An asparagine at the end of an exposed strand marked the centre of the site on a methyltransferase type 11 domain-containing protein from the Fusarium fujikuroi species complex. An 85-residue minibinder was varied against it, each candidate being compared with the best design so far, called the reference. All structures were modelled, and every verdict on binding was a prediction from those models rather than a measurement.

Target sequence: MDQRRRCSPERSSLPNHSFSHITMNFVMHIIPDPAAVLRDTLRILRPGGLVAFVVPHASNGHDGGWVPDLRSALESLPFQTSFPDPMPVALHGKPEWVEPEGIKTEMVRHGFVDTKVETVDLIHPVANAEGFLASFGMMVKWIINMYWTVEQKDQYEDGFNKMLVEHLQIKHGGNGWDLKSTVILVTAQTPH

Starting binder: RKEIRVSDDDDGFFFSRRLVKYLLKRRDDDVDEDDNSKILSISFNPWSGQLYIYIKNPNNEDLFFSFDLNDDDNFKDALLRLLRR

Here is the predicted structure of the unmutated complex.
């Protein structure tokens, strides 16, 4: 009943116990209230139902995936900007959701049983610097919006994508490269 | 540690299907799911900025939706419209 108030007017709430499986890939570290999503998941799953999800591991904030390439480009700018070290991986600001032990605790707290957590690496090939921008442009925009002043945006944002591409062409010798990130795979069941 | 290589040809739908299959196989739980299973799969593709919603129905047509979060000022609203908080 209460959860129906939060859905769009054009879509009904999903019924209780209506799904046997729910999977969520690269969502739980972004959505603002992941605990509410787990509560909805528990309601929507049948007894003995399965939840599974994937999030990036917090360690990516140091040197995983796109982080080192954007960091080196930002360090080449003629001004100092804040760029966290490590970069926050949980975009909602709740770091427990990008750590294996934190996730295990949250799943148990919400009443899920038989929680299993596994860490694996993803290898993402990037064909060239333009491909990097095409793949991670949303994250680049997000960083600029979060950490640049109005003056810095006015002065440098229009040229940043070109500078980023040129920087990465030099850094990677005009070749493609592989991005390596670490991800956390989670499965658990609702109680019977 | 196990490595999974992402293909340049993967879109979010195929990546989601492979990941769902991998995750389900980890549990060793599932012959029965084919008969009565109803699956909700929600995937964000960080390469394309697309959010994918897939519903597998045992007795009806499967449903598939995609949303471009690069064009949405509030991607949280798009996801929450579909999940119901």
């Amino acid at each position: 009943m209460d959860q129906r108030r939060r859905c769009s007017p054009e879509r009904s709430s999903l019924p209780n116990h209506s799904f046997s499986h729910i999977t969520m890939n690269f969502v739980m570290h972004i959505i603002p209230d992941p605990a509410a999503v787990l509560r909805d998941t528990l309601r929507i799953l049948r007894p003995g139902g399965l939840v599974a999800f994937v999030v990036p591991h917090a360690s990516n904030g140091h040197d995983g995936g796109w982080v080192p390439d954007l960091r080196s480009a930002l360090e080449s700018l003629p001004f100092q900007t804040s760029f966290p070290d490590p970069m926050p991986v949980a975009l909602h600001g709740k770091p427990e959701w990008v750590e294996p032990e934190g996730i295990k605790t949250e799943m148990v707290r919400h009443g899920f049983v038989d929680t299993k957590v596994e860490t694996v690496d993803l290898i993402h090939p990037v064909a060239n610097a333009e491909g990097f921008l095409a793949s991670f442009g949303m994250m680049v925009k997000w960083i600029i919006n979060m950490y640049w002043t109005v003056e810095q945006k006015d002065q440098y944002e229009d040229g940043f994508n070109k500078m980023l591409v040129e920087h990465l062409q030099i850094k990677h010798g005009g070749n493609g490269w592989d991005l390596k990130s670490t991800v956390i795979l989670v499965t658990a069941q609702t109680p019977h | 540690r196990k490595e999974i290589r992402v293909s340049d040809d993967d879109d979010g739908f195929f990546f989601s299907r492979r990941l769902v299959k991998y995750l389900l196989k980890r549990r060793d739980d599932d012959v029965d799911e084919d008969d009565n299973s109803k699956i909700l799969s929600i995937s964000f593709n960080p390469w394309s900025g697309q959010l994918y919603i897939y519903i597998k129905n045992p007795n009806n047509e499967d449903l598939f939706f995609s949303f471009d979060l690069n064009d949405d000022d509030n991607f949280k609203d798009a996801l929450l419209r579909l999940l119901r908080r």

The binder began by pairing its first strand with target Asp121 and Ile123, and its second with the stretch from target His21 to that asparagine, Asn25. Between them, its first helix lay across target Ala52, Val54 and Leu185.

Swapping Asp8 to Ala and Leu40 to Asn seemed, in the model, to hurt binding severely. Binder Asp8 had only grazed target Pro125, whereas Leu40 had rested against target Phe19 and Ile22 and made backbone hydrogen bonds with His21 and Thr23. The candidate could not be placed reliably. A polar amide in that hydrophobic spot was the likelier cause, though neither swap was tested alone.

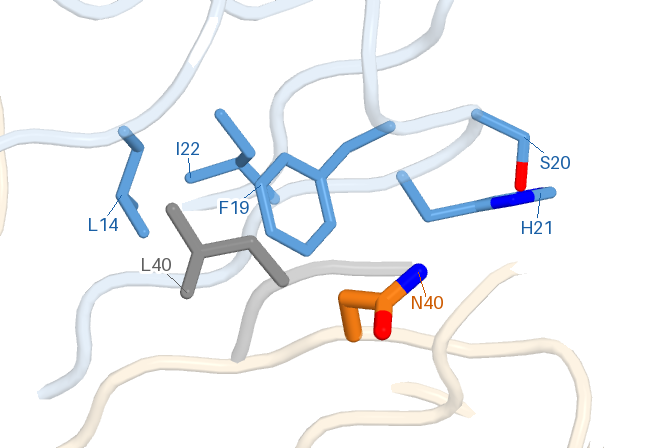
Leu40 to Asn near target Phe19, His21 and Ile22, with the old side chain gray, the new one orange and target residues blue. Each close-up shows one of several predicted models, with close polar atoms joined by dashes; the text counts only contacts that most of the models share.

The binder was next changed by Asp8 to Glu and Leu23 to Pro, with no net effect on predicted binding. Binder Leu23 had lain against target Ala52 and Leu185; proline only brushed Leu185 and Thr187, and Glu8 stayed peripheral. The pose moved, and binder Arg26 lost its salt bridge to target Glu118. Since proline also tends to disrupt helices, the structure left this tolerance unexplained.

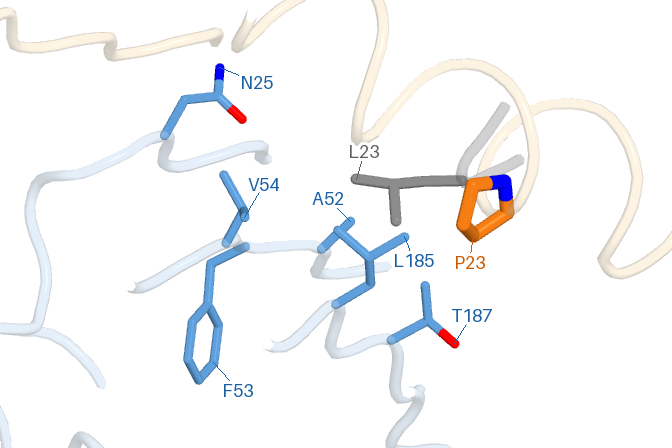
Leu23 to Pro near target Ala52, Val54, Leu185 and Thr187.

Ile4 to Phe and Val20 to Asn, placed in the reference, shifted predicted binding favorably. Binder Phe4 kept isoleucine's strand pairing and its contact with target Leu122. Val20 had simply leaned on target Thr23, but asparagine added hydrogen bonds to Thr23 and Asn25, plausibly a better match for these polar neighbours. The binder also shifted, bringing its Asp29 into a hydrogen bond with target His21. Credit could not be divided, and both swaps entered the reference.

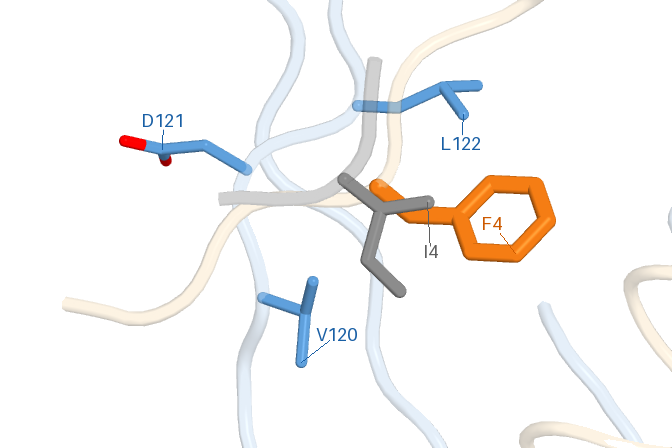
Ile4 to Phe beside target Val120, Asp121 and Leu122.

Arg1 to Ser with Trp47 to Phe had no appreciable effect on predicted binding. Serine gave up binder Arg1's contacts, including a salt bridge to target Asp121. Phe47 stayed against target His124 and Ser135 and added Phe136. Either the terminal salt bridge was worth little, as exposed ones often are, or the changes offset each other.

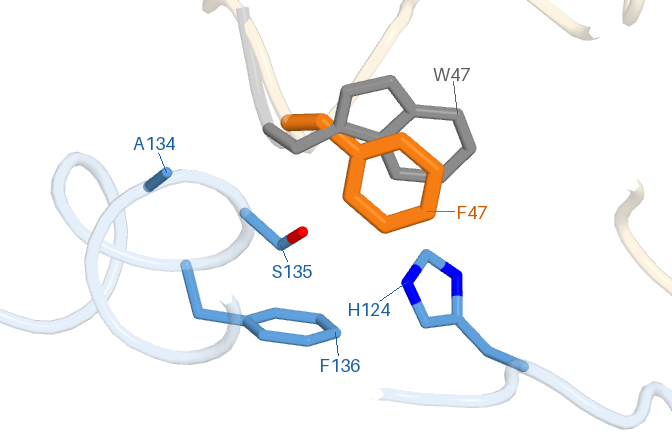
Trp47 to Phe beside target His124, Ser135 and Phe136.

The outcome of Asp29 to Met and Ile42 to Thr was a predicted loss of binding. Methionine abandoned the hydrogen bond to target His21 and moved to Leu50 and Gln189. Binder Thr42 preserved the backbone bonds to target Thr23 and Asn25 but made the strand more polar. Binder Phe15 also left target Phe26. Either swap could have been responsible.

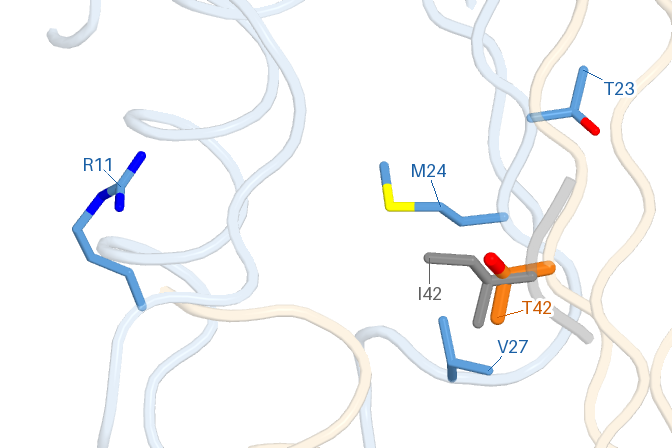
Ile42 to Thr near target Thr23, Met24 and Val27.

Leu24 to Gln with Phe67 to Tyr was flagged as a possible loss of predicted affinity. Binder Leu24 had covered target His21 and Leu50, while glutamine found no lasting partner. At binder position 67, contact with target Arg6 gave way to a light touch on Cys7 and Ser8. Both swaps added polarity and the pose shifted, so poorer hydrophobic packing was a reasonable inference.

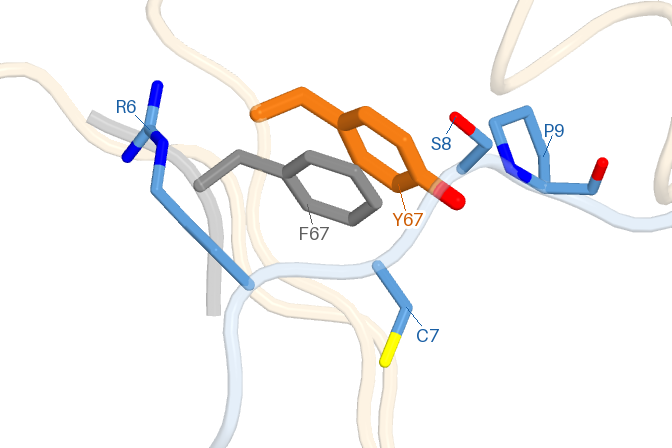
Phe67 to Tyr near target Arg6, Cys7, Ser8 and Pro9.

Swapping Leu23 to Met and Ser37 to Ala seemed to help, according to the prediction. Binder Met23 retained leucine's contacts with target Ala52, Val54 and Leu185 and extended to Phe53 and Thr187, suggesting that a long, flexible side chain suited this sheet surface. Ala37, like serine, only skimmed target Ser20 and His21. In the adjusted pose, binder Ser16 gained a hydrogen bond to target Asn25. The contacts pointed to methionine without isolating it, and both swaps were carried forward.

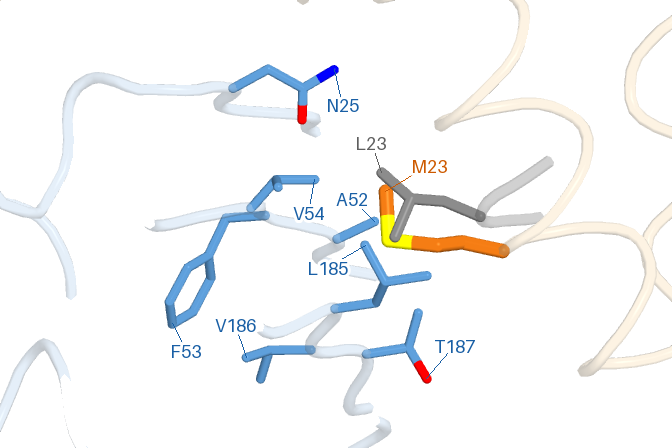
Leu23 to Met over target Ala52, Phe53, Val54, Leu185 and Thr187.

The new reference was changed by Gly49 to Met and Asp72 to Pro, and predicted binding held level. Neither binder position had engaged the target consistently. Met49 now reached target Met138 while Pro72 stayed clear, so an added hydrophobic contact brought no evident reward.

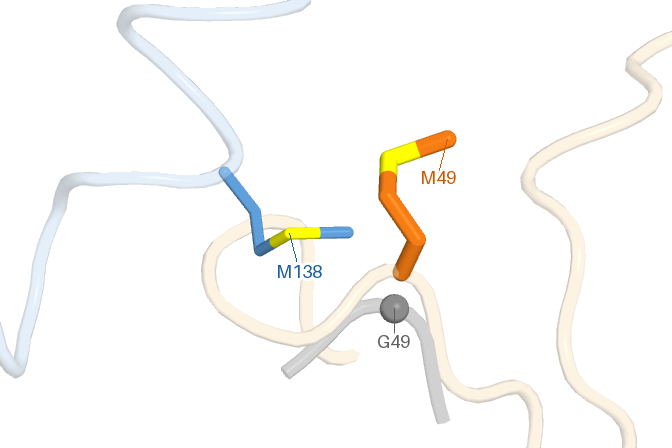
Gly49 to Met beside target Met138.

Leu79 to Ile and Leu83 to Met, introduced into the reference, left predicted binding where it was. In the binder's second helix, Ile79 picked up target Ile31 where leucine had lacked a regular partner. Met83 merely brushed target Asp40, as leucine had, and nearby residues. This helix appeared to be peripheral.

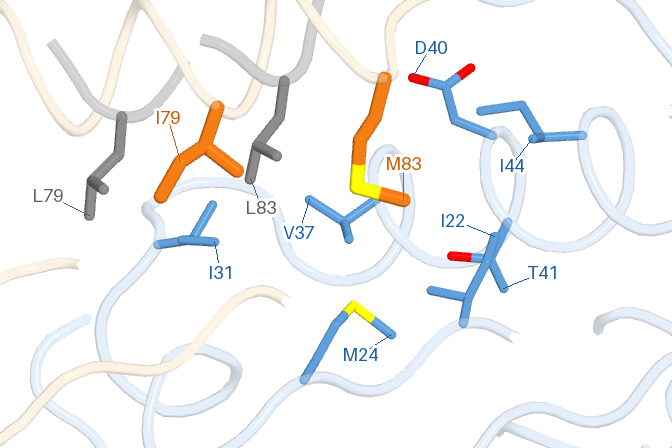
Leu79 to Ile and Leu83 to Met near target Ile31, Val37, Asp40 and Ile44.

Phe44 to Leu with Pro46 to Met made no real difference to modelled binding. Binder residue 44 kept its backbone pairing with target Asn25 while trading Ile30 for Phe26, so an aromatic ring seemed dispensable. Met46 came loosely alongside target Ser135, Met138 and Met139, where proline had made no sustained contact.

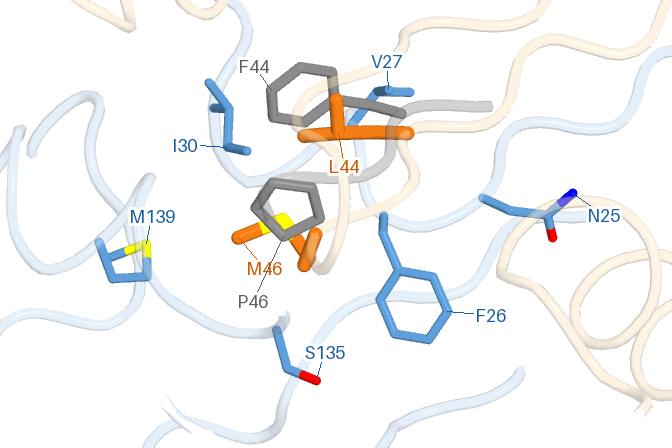
Phe44 to Leu and Pro46 to Met near target Asn25, Phe26, Ile30 and Ser135.

The outcome of Ile42 to Val and Lys76 to Arg was essentially unchanged predicted binding. Despite a shift in pose, binder Val42 held the backbone bonds to target Thr23 and Asn25, while Arg76 lost lysine's contact with target Pro32. Valine has threonine's shape without its hydroxyl, hinting that polarity had mattered more than size in the earlier Thr42 candidate, if that position had contributed at all.

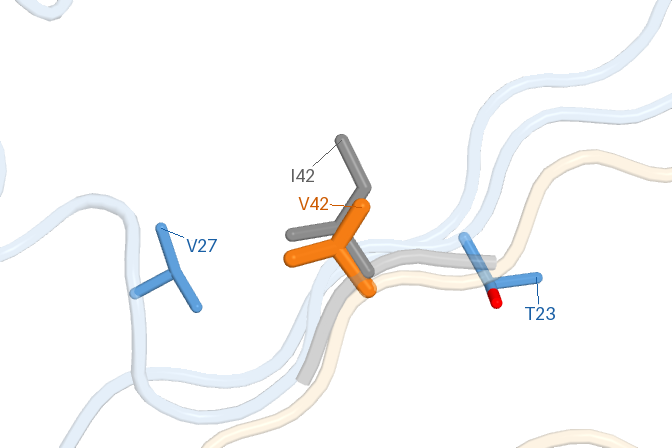
Ile42 to Val beside target Thr23 and Val27.

Asp29 to Tyr with Phe65 to Leu registered as probably neutral for predicted affinity. Binder Tyr29 remained against target His21 without aspartate's hydrogen bond, and Leu65 met target Arg5, which phenylalanine had not. The bond to His21 therefore looked dispensable, and its loss alone was a weak explanation for the Met29 result.

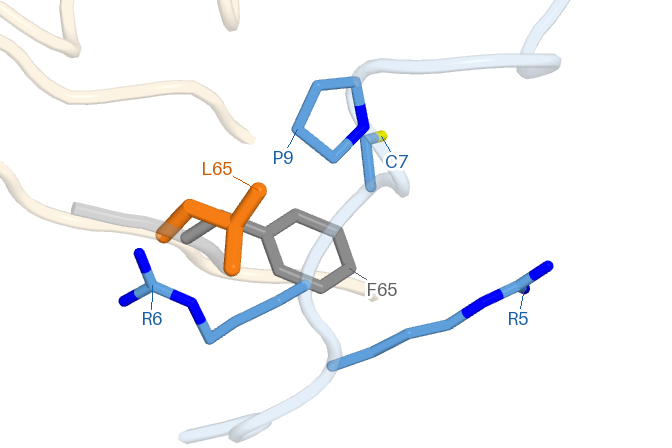
Phe65 to Leu near target Arg5, Arg6, Cys7 and Pro9.

Swapping Val6 to Ile and Leu83 to Val seemed to do nothing for predicted binding. Binder Ile6 reproduced valine's backbone bond to target Ile123 and its contact with His124. Residue 83 went from grazing target Asp40 to lying against Trp142 and Met146, a different patch, which suggested that this end of the binder had no firmly defined seat.

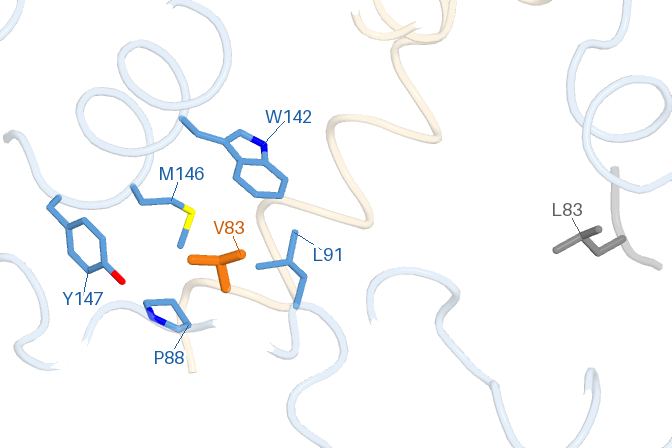
Leu83 to Val near target Trp142 and Met146, with the old binder laid onto the new pose.

The binder was changed by Lys38 to Val and Trp47 to Asn, and no net change in binding was predicted. Binder Val38 kept lysine's contact with target Phe19 and its bonds to Ser20 and His21, which used the binder's backbone and needed no charge. Asn47 touched target Ser135 where tryptophan had touched Phe136, again indicating a permissive loop position.

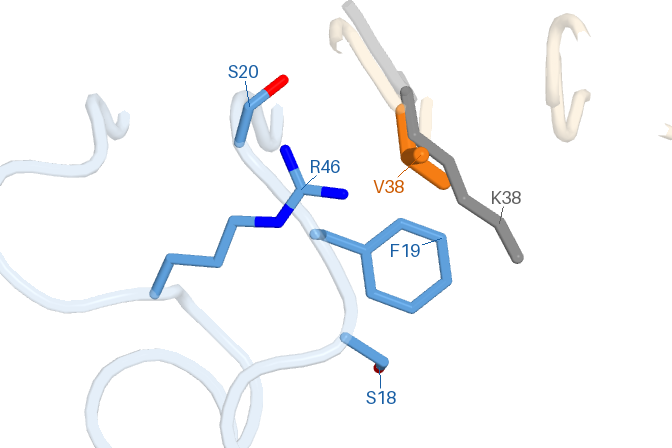
Lys38 to Val near target Phe19, Ser20 and Arg46.

Leu19 to Phe and Arg84 to Glu, set into the reference, left modelled binding about the same. Binder Phe19 added target Val183 and Leu185 to leucine's Phe26 and Val54, but the pose moved and binder Phe4 lost target Leu122. The larger ring may have traded one contact for another. Residue 84 stayed marginal with either charge.

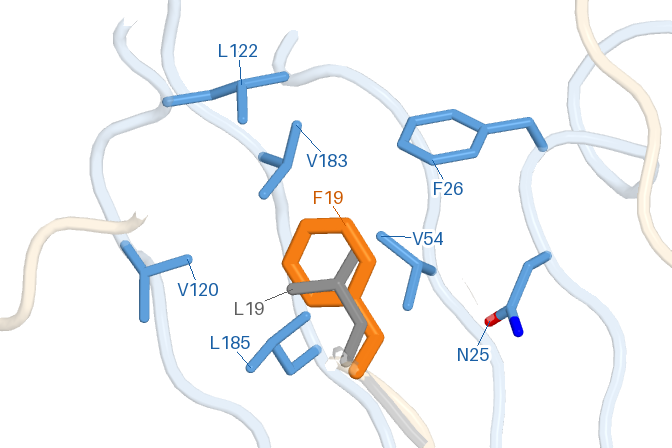
Leu19 to Phe among target Phe26, Val54, Val183 and Leu185.

Phe65 to Leu with Leu80 to Ile had no clear effect on predicted binding. From binder positions that had lacked stable contacts, Leu65 reached target Gln3 and Ile80 reached Pro32. Leu65 had previously met target Arg5, so its partner was probably incidental.

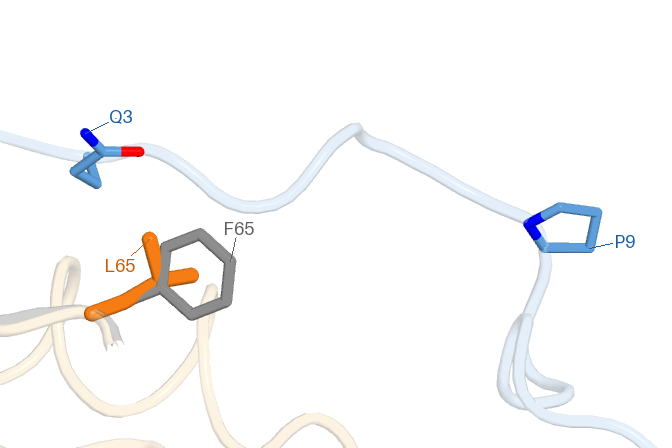
Phe65 to Leu near target Gln3 and Pro9.

The outcome of Lys2 to Asn and Ser48 to Tyr was no real change in expected binding. Binder Asn2 lost lysine's contact with target Val120 but preserved the backbone bond to Asp121, apparently the more important interaction. Tyr48 skimmed target Ala134 much as serine had skimmed Met138.

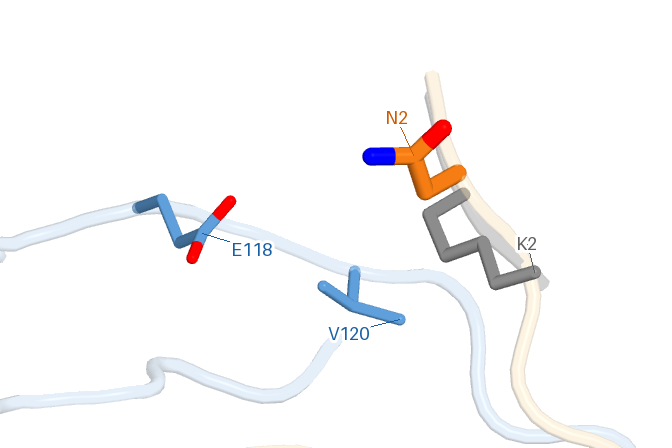
Lys2 to Asn near target Glu118 and Val120.

Lys2 to Met with Ile55 to Trp drew a flag for a possible drop in predicted affinity. Binder Met2 retained both target Val120 and Asp121, and Trp55 met target Phe19 as isoleucine had. The pose shifted, however, breaking hydrogen bonds from binder Ser16, Arg27 and Asp29 to target Asn25, Gln189 and His21, respectively. Because position 2 had tolerated asparagine, crowding by tryptophan was the more plausible, though unproven, cause.

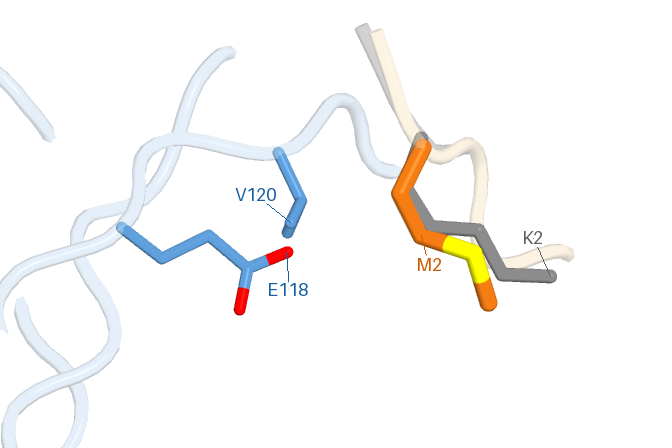
Lys2 to Met near target Glu118 and Val120.

The best design overall thus carried Ile4 to Phe, Val20 to Asn, Leu23 to Met and Ser37 to Ala. Its interface was modelled with confidence, and its predicted binding was far better than that of the starting binder.

Final binder: RKEFRVSDDDDGFFFSRRLNKYMLKRRDDDVDEDDNAKILSISFNPWSGQLYIYIKNPNNEDLFFSFDLNDDDNFKDALLRLLRR

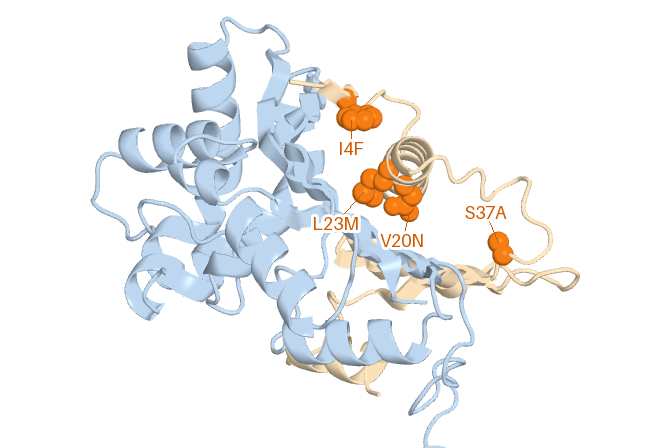
The final complex, with the target pale blue, the binder pale orange and the side chains that differ from the start as orange spheres.

The predictions favored a binder that paired with both target strand edges, through binder residues 2, 4 and 6 at Asp121 and Ile123, and through 38, 40, 42 and 44 from Ser20 to Asn25. Nonpolar side chains appeared to suit binder positions 4, 40 and 42. On the intervening helix, the favored pattern was hydrophobic residues at 19 and 24, methionine at 23 over the target's sheet, and asparagine at 20 facing target Thr23 and Asn25. Binder Arg26 and Arg27 supplied salt bridges to target Glu118 and Asp114, although neither was varied.

Extra contacts from the binder's outer loops and second helix brought no predicted gain. The swaps to avoid, each judged only alongside a partner, were polar residues at binder positions 24, 42 and especially 40, tryptophan at 55, and possibly methionine at 29 or tyrosine at 67.